Side-chain replacements in a minibinder against a SpoU rRNA methylase

The target was a SpoU rRNA methylase family enzyme from Methanococcaceae.

Target sequence: MFIALHNTFSSKQLEEFTKTVFGMGIDSVIFTRATGSAAQNGVPIAQKLAIKLNKNLMFLEDIDDAVEILNPERVILVADRGIASEKIDFKSIGKRDLIIFSGNSSGFSKKELEKGNGMHILENNIGAIGEVAIFLYKMNE

Starting binder sequence: MSKLSLKQVYAYQKGDNIVVEIRLEYEDGEIETYTLEFKSKKILKKVREVFYSNNPEAVELLLEEEEEEEEEE

Predicted structure:
């Protein structure tokens, strides 16, 4: 499976997401539409961490580019229960699935949600770092 | 004939191109870094293979393909 963060503009969020995903044993992390401080300051920090840990990074312009490059079987967009009523089924997730978290508190746009399957992990939004940590914890159970 | 290990693949999109930086580690601990720039659609399958397999053989095939494209120009 591949883990992505979409639409972050915070260098801190990009760094912490990278640390969490690599620390939980995933070898590759993908960022789509990283902008502002995330792109200018966060990318170099994440690259240094990835080199230290022998981990892979990908920085793409949008979700469509990640789909084209990876050709995943499923695209899962992690969203709040109010937006995505389907609860994620951890046992169904396979090697060719792309799991995308939102780096923006407003979540995914309507057009973005049409690019995959919206699913929720928790009843309440706790932000991308917490969501990915719980997701990976549940995957490793 | 040194035994290779794949240390890192780092890819980023630059307009219509993909830039791929690849770090290989040899048995003696020497690290070599390769930087490739492609039109994305020409190499997507090979880049995908490197990310899925995390395998030095996939990297060698990618580097071979890049060399052939340069000769065709």
């Amino acid at each position: 499976m591949f883990i992505a963060l979409h639409n972050t503009f915070s260098s801190k969020q990009l760094e912490e997401f990278t640390k969490t995903v690599f620390g939980m044993g995933i070898d590759s992390v993908i960022f789509t539409r990283a902008t502002g401080s995330a792109a200018q300051n966060g990318v170099p920090i994440a690259q240094k961490l990835a080199i230290k840990l022998n981990k892979n990074l990908m920085f793409l312009e949008d979700i469509d580019d990640a789909v084209e490059i990876l050709n995943p079987e499923r695209v899962i967009l992690v969203a709040d229960r109010g937006i995505a009523s389907e609860k994620i089924d951890f046992k169904s997730i396979g090697k060719r699935d792309l799991i995308i978290f939102s780096g923006n508190s407003s979540g995914f746009s309507k057009k973005e949600l049409e690019k995959g399957n919206g699913m929720h992990i928790l009843e309440n939004n706790i932000g991308a770092i917490g969501e990915v940590a719980i997701f990976l914890y549940k995957m490793n159970e | 004939m040194s035994k290779l290990s794949l240390k890192q693949v780092y890819a980023y999109q630059k307009g219509d191109n993909i830039v791929v930086e690849i770090r290989l580690e040899y048995e003696d601990g020497e690290i070599e870094t390769y930087t490739l720039e492609f039109k994305s659609k020409k190499i997507l399958k090979k880049v995908r293979e490197v990310f899925y397999s995390n395998n030095p053989e996939a990297v060698e095939l990618l580097l071979e393909e890049e060399e052939e494209e340069e000769e065709e120009e």

All structures and effects on binding were computed, not measured.

Step 1 made three replacements in the binder: K7→N, A11→S and Y52→K. K7 had hydrogen-bonded to target N54, A11 had paired its backbone with target L57 and F59, and Y52 had touched target F2 and R96 while bonding to the L70 backbone. Predicted affinity trailed that of the starting design, which remained the template. The variant could not be placed reliably, so no contacts explained the loss.

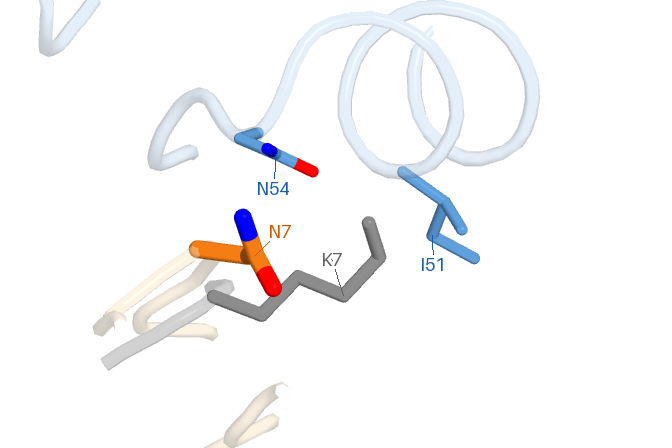
K7→N overlaid on the earlier pose near target I51 and N54, with the old side chain gray, the new one orange and target residues blue. In every panel, a dashed line is a polar contact in that particular model; the description keeps to bonds found in a majority of the models.

Step 2 tried V9→A in the first strand, where valine had made backbone hydrogen bonds to target N56 and L57. Modelled binding held, and the template was unchanged. Alanine kept these bonds, which probably depended little on the side chain.

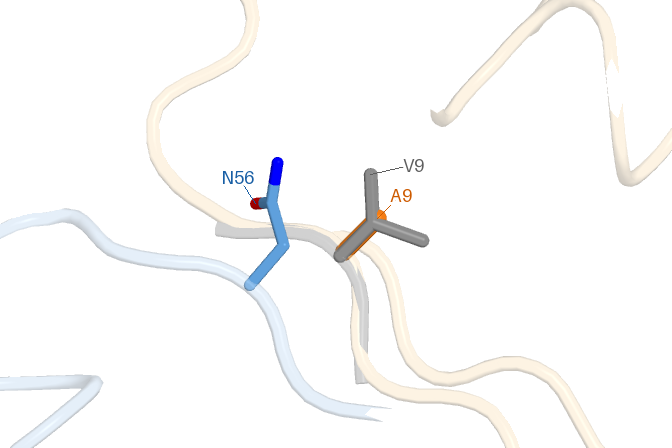
V9→A beside target N56.

Step 3 made A11→V, at the position paired with target L57 and F59. The mutant looked like an improvement in the prediction and became the template. Valine preserved the pairing and added packing against target M58. Its branched, nonpolar side chain suits a strand and probably covered surface that alanine could not reach.

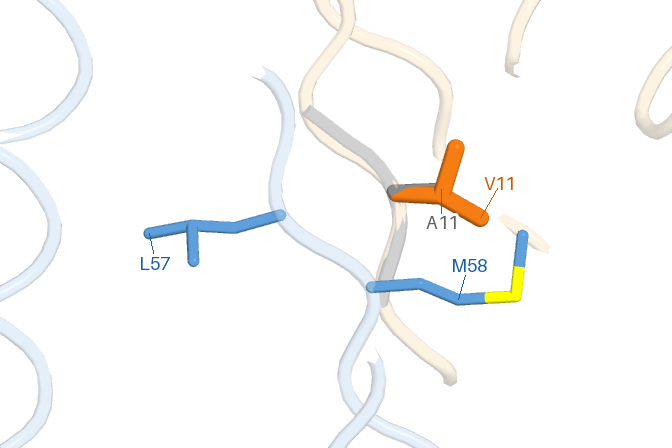
A11→V with target L57 and M58.

Step 4 combined R23→Q in the second strand with F51→I in the first helix. R23 had rested on target I51, and F51 on target S28, I30 and N56 through M58. The computed affinity fell far behind the template's, and the pair was dropped. No dependable pose emerged, leaving the cause open.

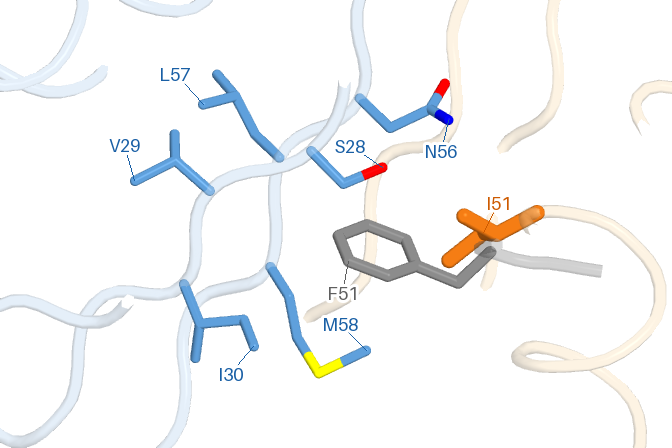
F51→I overlaid on the earlier pose among target S28, I30, N56 and M58.

Step 5 brought together V9→A, Y10→I and F51→M. V9 had lain along target N56 and L57, Y10 against target Q47, L57 and F59, and F51 in the patch around target M58. Predicted binding stayed about level, so the template stood. A9 kept the backbone bonds and I10 the same partners, while M51 lost target S28 and I30. New packing by binder Q8 may have offset that loss.

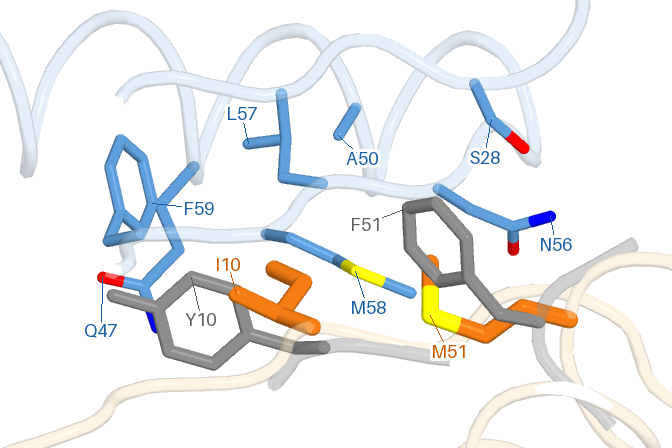
F51→M and Y10→I with target S28, Q47, L57, M58 and F59.

Step 6 paired Y10→F with Q13→T. Y10 had touched target Q47, L57 and F59, and Q13 had reached target L60, E61 and D65. In the model this looked like a step backward, and it was set aside. F10 shifted from target F59 toward A50 and I51, while T13 kept its hydrogen bonds but lost target L60. Threonine may have been too short, although either replacement could have been responsible.

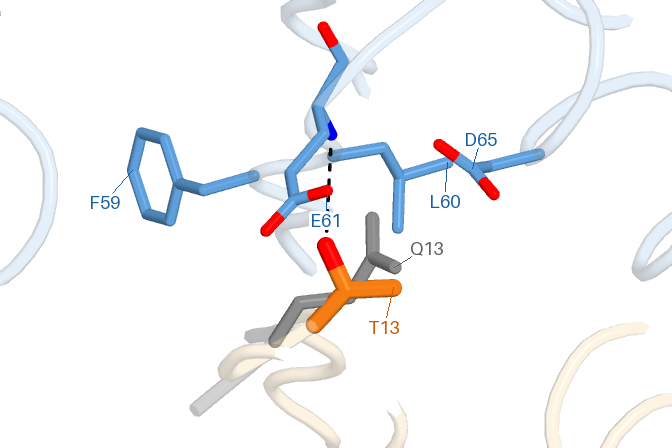
Q13→T with target F59, L60, E61 and D65.

Step 7 introduced Q8→N, V9→M and Y12→F along the first strand. Q8 had bonded to target Q47 and the K55 backbone, V9 had bonded to target N56 and L57, and Y12 had only grazed target F59. Predicted affinity far exceeded the template's, and all three were carried forward. N8 settled against target N54 and K55, M9 kept the backbone bonds, and F12 packed against target F59. Binder G15, E21 and R23 gained hydrogen bonds to target E61, Q47 and N54, respectively. The strand probably sat better as a whole, but no single replacement could be credited.

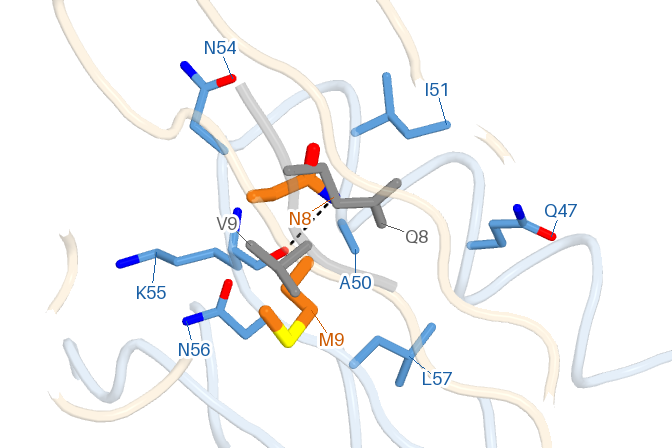
Q8→N and V9→M with target Q47, N54, K55, N56 and L57.

Step 8 tested Y10→I with K41→R. Y10 had contacted target Q47, L57 and F59, while K41, in the helix, had formed a salt bridge with target D65. Computed binding worsened, and neither was kept. I10 retained its partners, but R41 bridged to target E68 instead, and binder V47 and R48 lost target I69. The redirected charge may have shifted the helix.

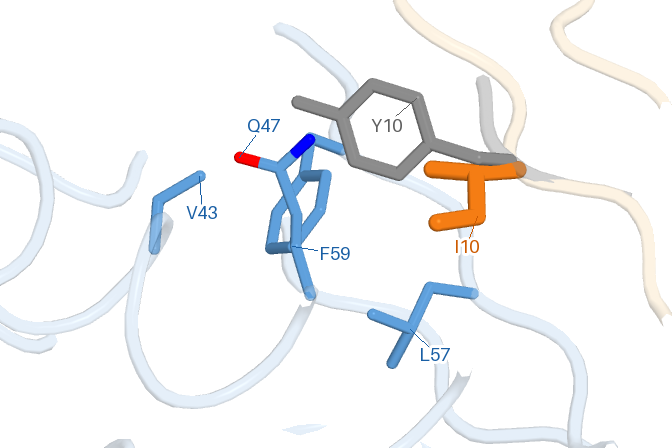
Y10→I with target V43, Q47, L57 and F59.

Step 9 made R23→E and F51→N. R23 had touched target I51 and bonded to N54, and F51 had nestled among target F2, S28, N56, M58 and L70. The mutant looked like a large predicted setback and was discarded. E23 made no lasting contact, and N51 only skimmed the patch. Both the charge reversal and a small amide on mostly nonpolar surface were plausible costs.

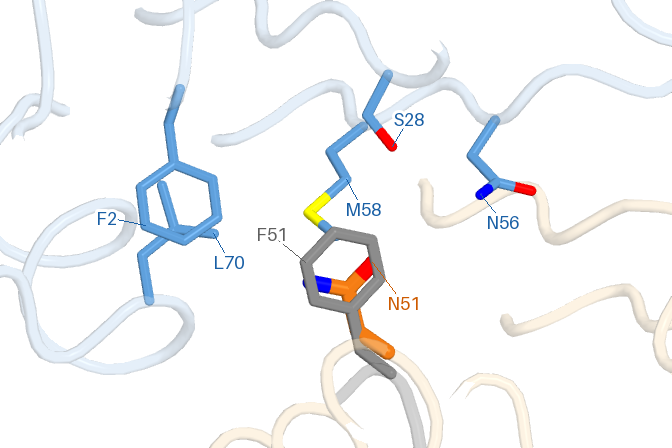
F51→N with target F2, S28, N56, M58 and L70.

Step 10 applied F51→M alone, removing the ring from that same patch. The expected affinity lay far below the template's, so phenylalanine stayed. Methionine reached target F2, N56 and M58 but not S28 or L70, suggesting that a flexible chain filled the site less well than a broad ring. Its tolerance in step 5 may have depended on the earlier template or the accompanying replacements.

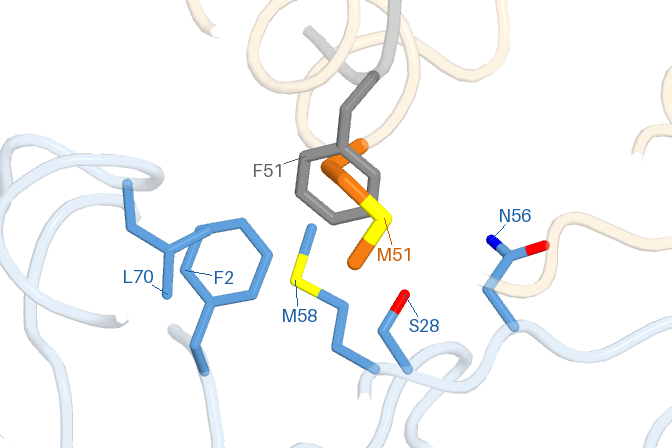
F51→M with target F2, S28, N56, M58 and L70.

Step 11 coupled I18→F with F51→M. I18, in the second strand, had no persistent contact in this template, while F51 had spanned the patch from target S28 to L70. Modelled binding weakened relative to the template, which was retained. F18 brushed target L60 and I69, and M51 held only target F2 and M58. The added ring apparently did not make up for the one removed.

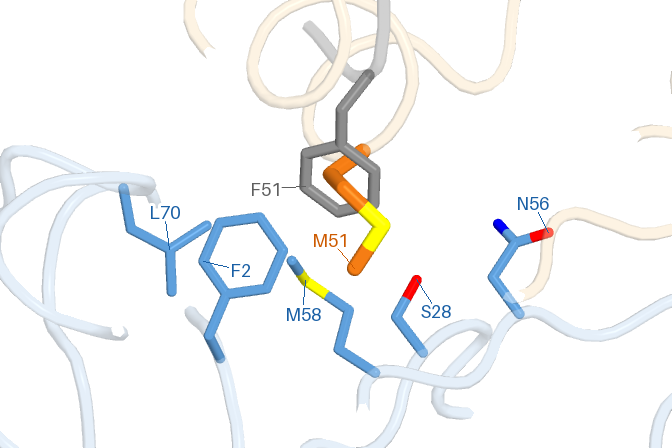
F51→M among target F2, S28, N56, M58 and L70.

Step 12 altered the helix with K41→N, R48→L and F51→T. K41 had bridged to target D65, R48 had touched target I69 and N71 and bonded to the E68 backbone, and F51 had covered the patch around target M58. Honestly, the prediction looked like a long step backward, and nothing was kept. L48 packed against target M58 and I69, but N41 and T51 made only glancing contact. Losing the salt bridge and the ring probably outweighed leucine's packing.

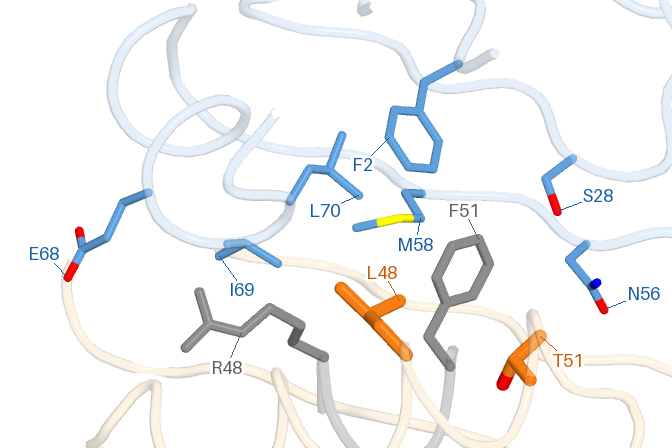
R48→L and F51→T with target F2, N56, M58, E68 and I69.

Step 13 tried R48→A and E73→Q. R48 had engaged target E68, I69 and N71, whereas the terminal E73 had no stable partner on the target. Predicted affinity exceeded the template's, and this variant took its place. A48 touched only target I69, Q73 stayed free, and binder N8 gained a hydrogen bond to target Q47 and packing against I51. Removing the bulky arginine may have let the binder settle differently, though its effect was not separated from that of E73→Q.

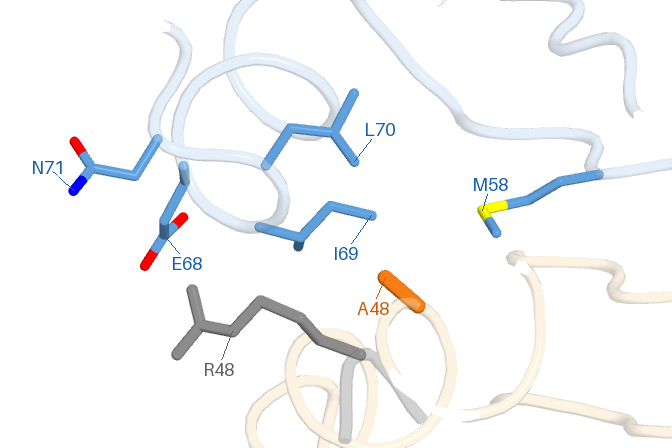
R48→A with target M58, E68, I69, L70 and N71.

Step 14 combined M9→F, Y10→I and Y52→S. M9 had run along target N56 and L57, Y10 had covered target V43, Q47 and F59, and Y52 had met target F2, S28 and L70. Computed binding worsened sharply, and the template stood. F9 preserved its contacts, but I10 touched only target L57 and S52 only target F2. Lost aromatic packing was a likely cause, although I10 had been tolerated in step 5.

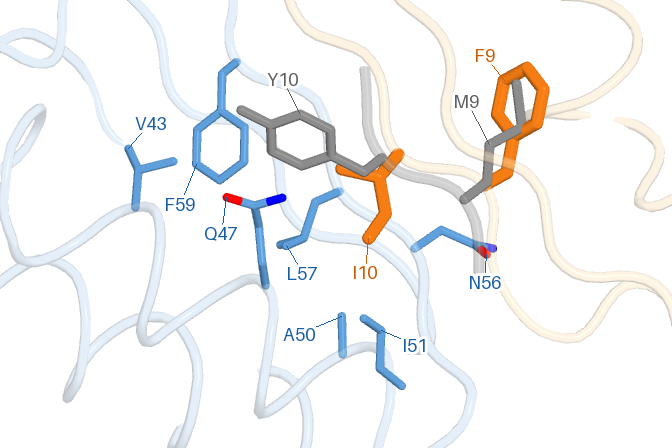
Y10→I and M9→F with target V43, Q47, N56, L57 and F59.

Step 15 made K7→L and L44→I. K7 had leaned on target N54, and L44, in the helix, on target L60 and I69. The mutant looked much poorer in the model and was dropped. L7 still met target N54, but I44 lost target L60, pointing tentatively to the helix replacement.

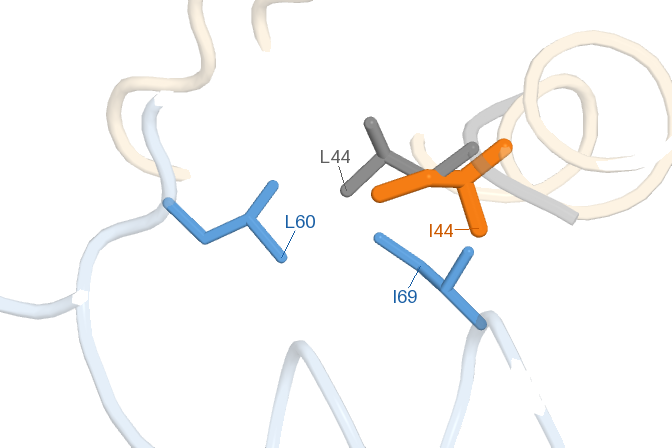
L44→I with target L60 and I69.

Step 16 isolated L44→I, at the leucine spanning target L60 and I69. Predicted affinity trailed the template's by a wide margin, and leucine stayed. Isoleucine again touched only target I69. Although the two side chains are equal in size, isoleucine branches nearer the backbone and probably lacked the shape to reach both partners.

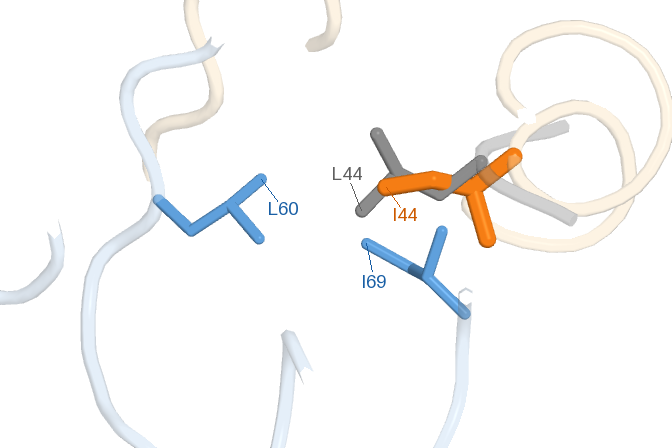
L44→I beside target L60 and I69.

Step 17 tested K7→S, Q13→A and Y52→E. K7 had touched target N54, Q13 had packed against target L60 and bonded to E61 and D65, and Y52 had covered target F2, S28 and L70. Modelled binding declined, and the template was kept. S7 bonded to target N54 and E52 formed a salt bridge with target R96, but A13 retained only its backbone pairing with target F59. The new polar contacts apparently did not repay the loss of the glutamine and tyrosine side chains.

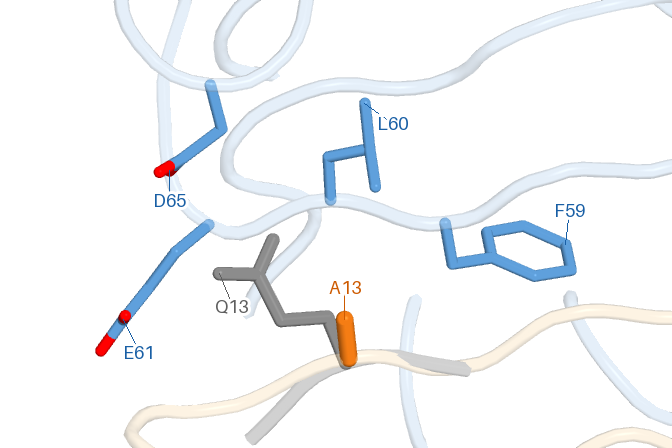
Q13→A with target F59, L60, E61 and D65.

The best design was the template from step 13, carrying Q8→N, V9→M, A11→V, Y12→F, R48→A and E73→Q. Its interface was modelled with confidence, and its predicted binding was far better than the starting design's.

Final binder sequence: MSKLSLKNMYVFQKGDNIVVEIRLEYEDGEIETYTLEFKSKKILKKVAEVFYSNNPEAVELLLEEEEEEEEEQ

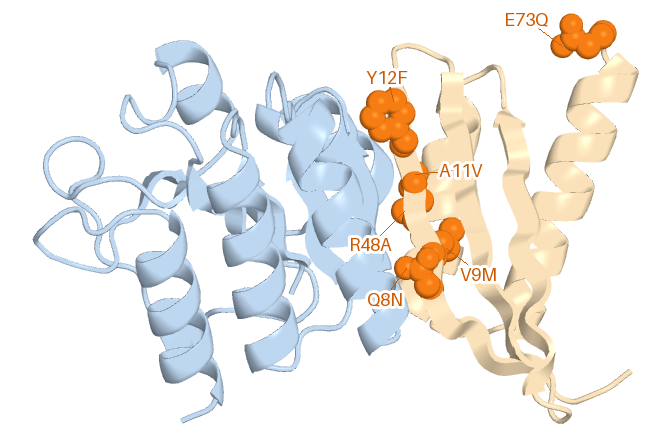
The final complex, with the target pale blue, the binder pale orange and side chains that differ from the start as orange spheres.

Overall, the predictions favored a binder strand paired through positions 9, 11 and 13 with target N56 through F59. Position 9 kept its backbone bonds with varied side chains, while 11 benefited from a valine against target M58. The preferred strand also had tyrosine at 10 and a long, polar glutamine at 13 reaching target L60, E61 and D65, with N8, M9 and F12 favored as a group.

On the binder's helix, the clearest predicted preferences were leucine at 44, spanning target L60 and I69, and phenylalanine at 51, against the patch around target M58. Combined replacements gave less direct support to lysine at 41 for target D65, a small residue at 48, tyrosine at 52 against target F2 and L70, and arginine at 23 in the second strand. The predictions argued against isoleucine at 44, small or flexible side chains at 51, and giving up broad packing merely to gain a polar contact.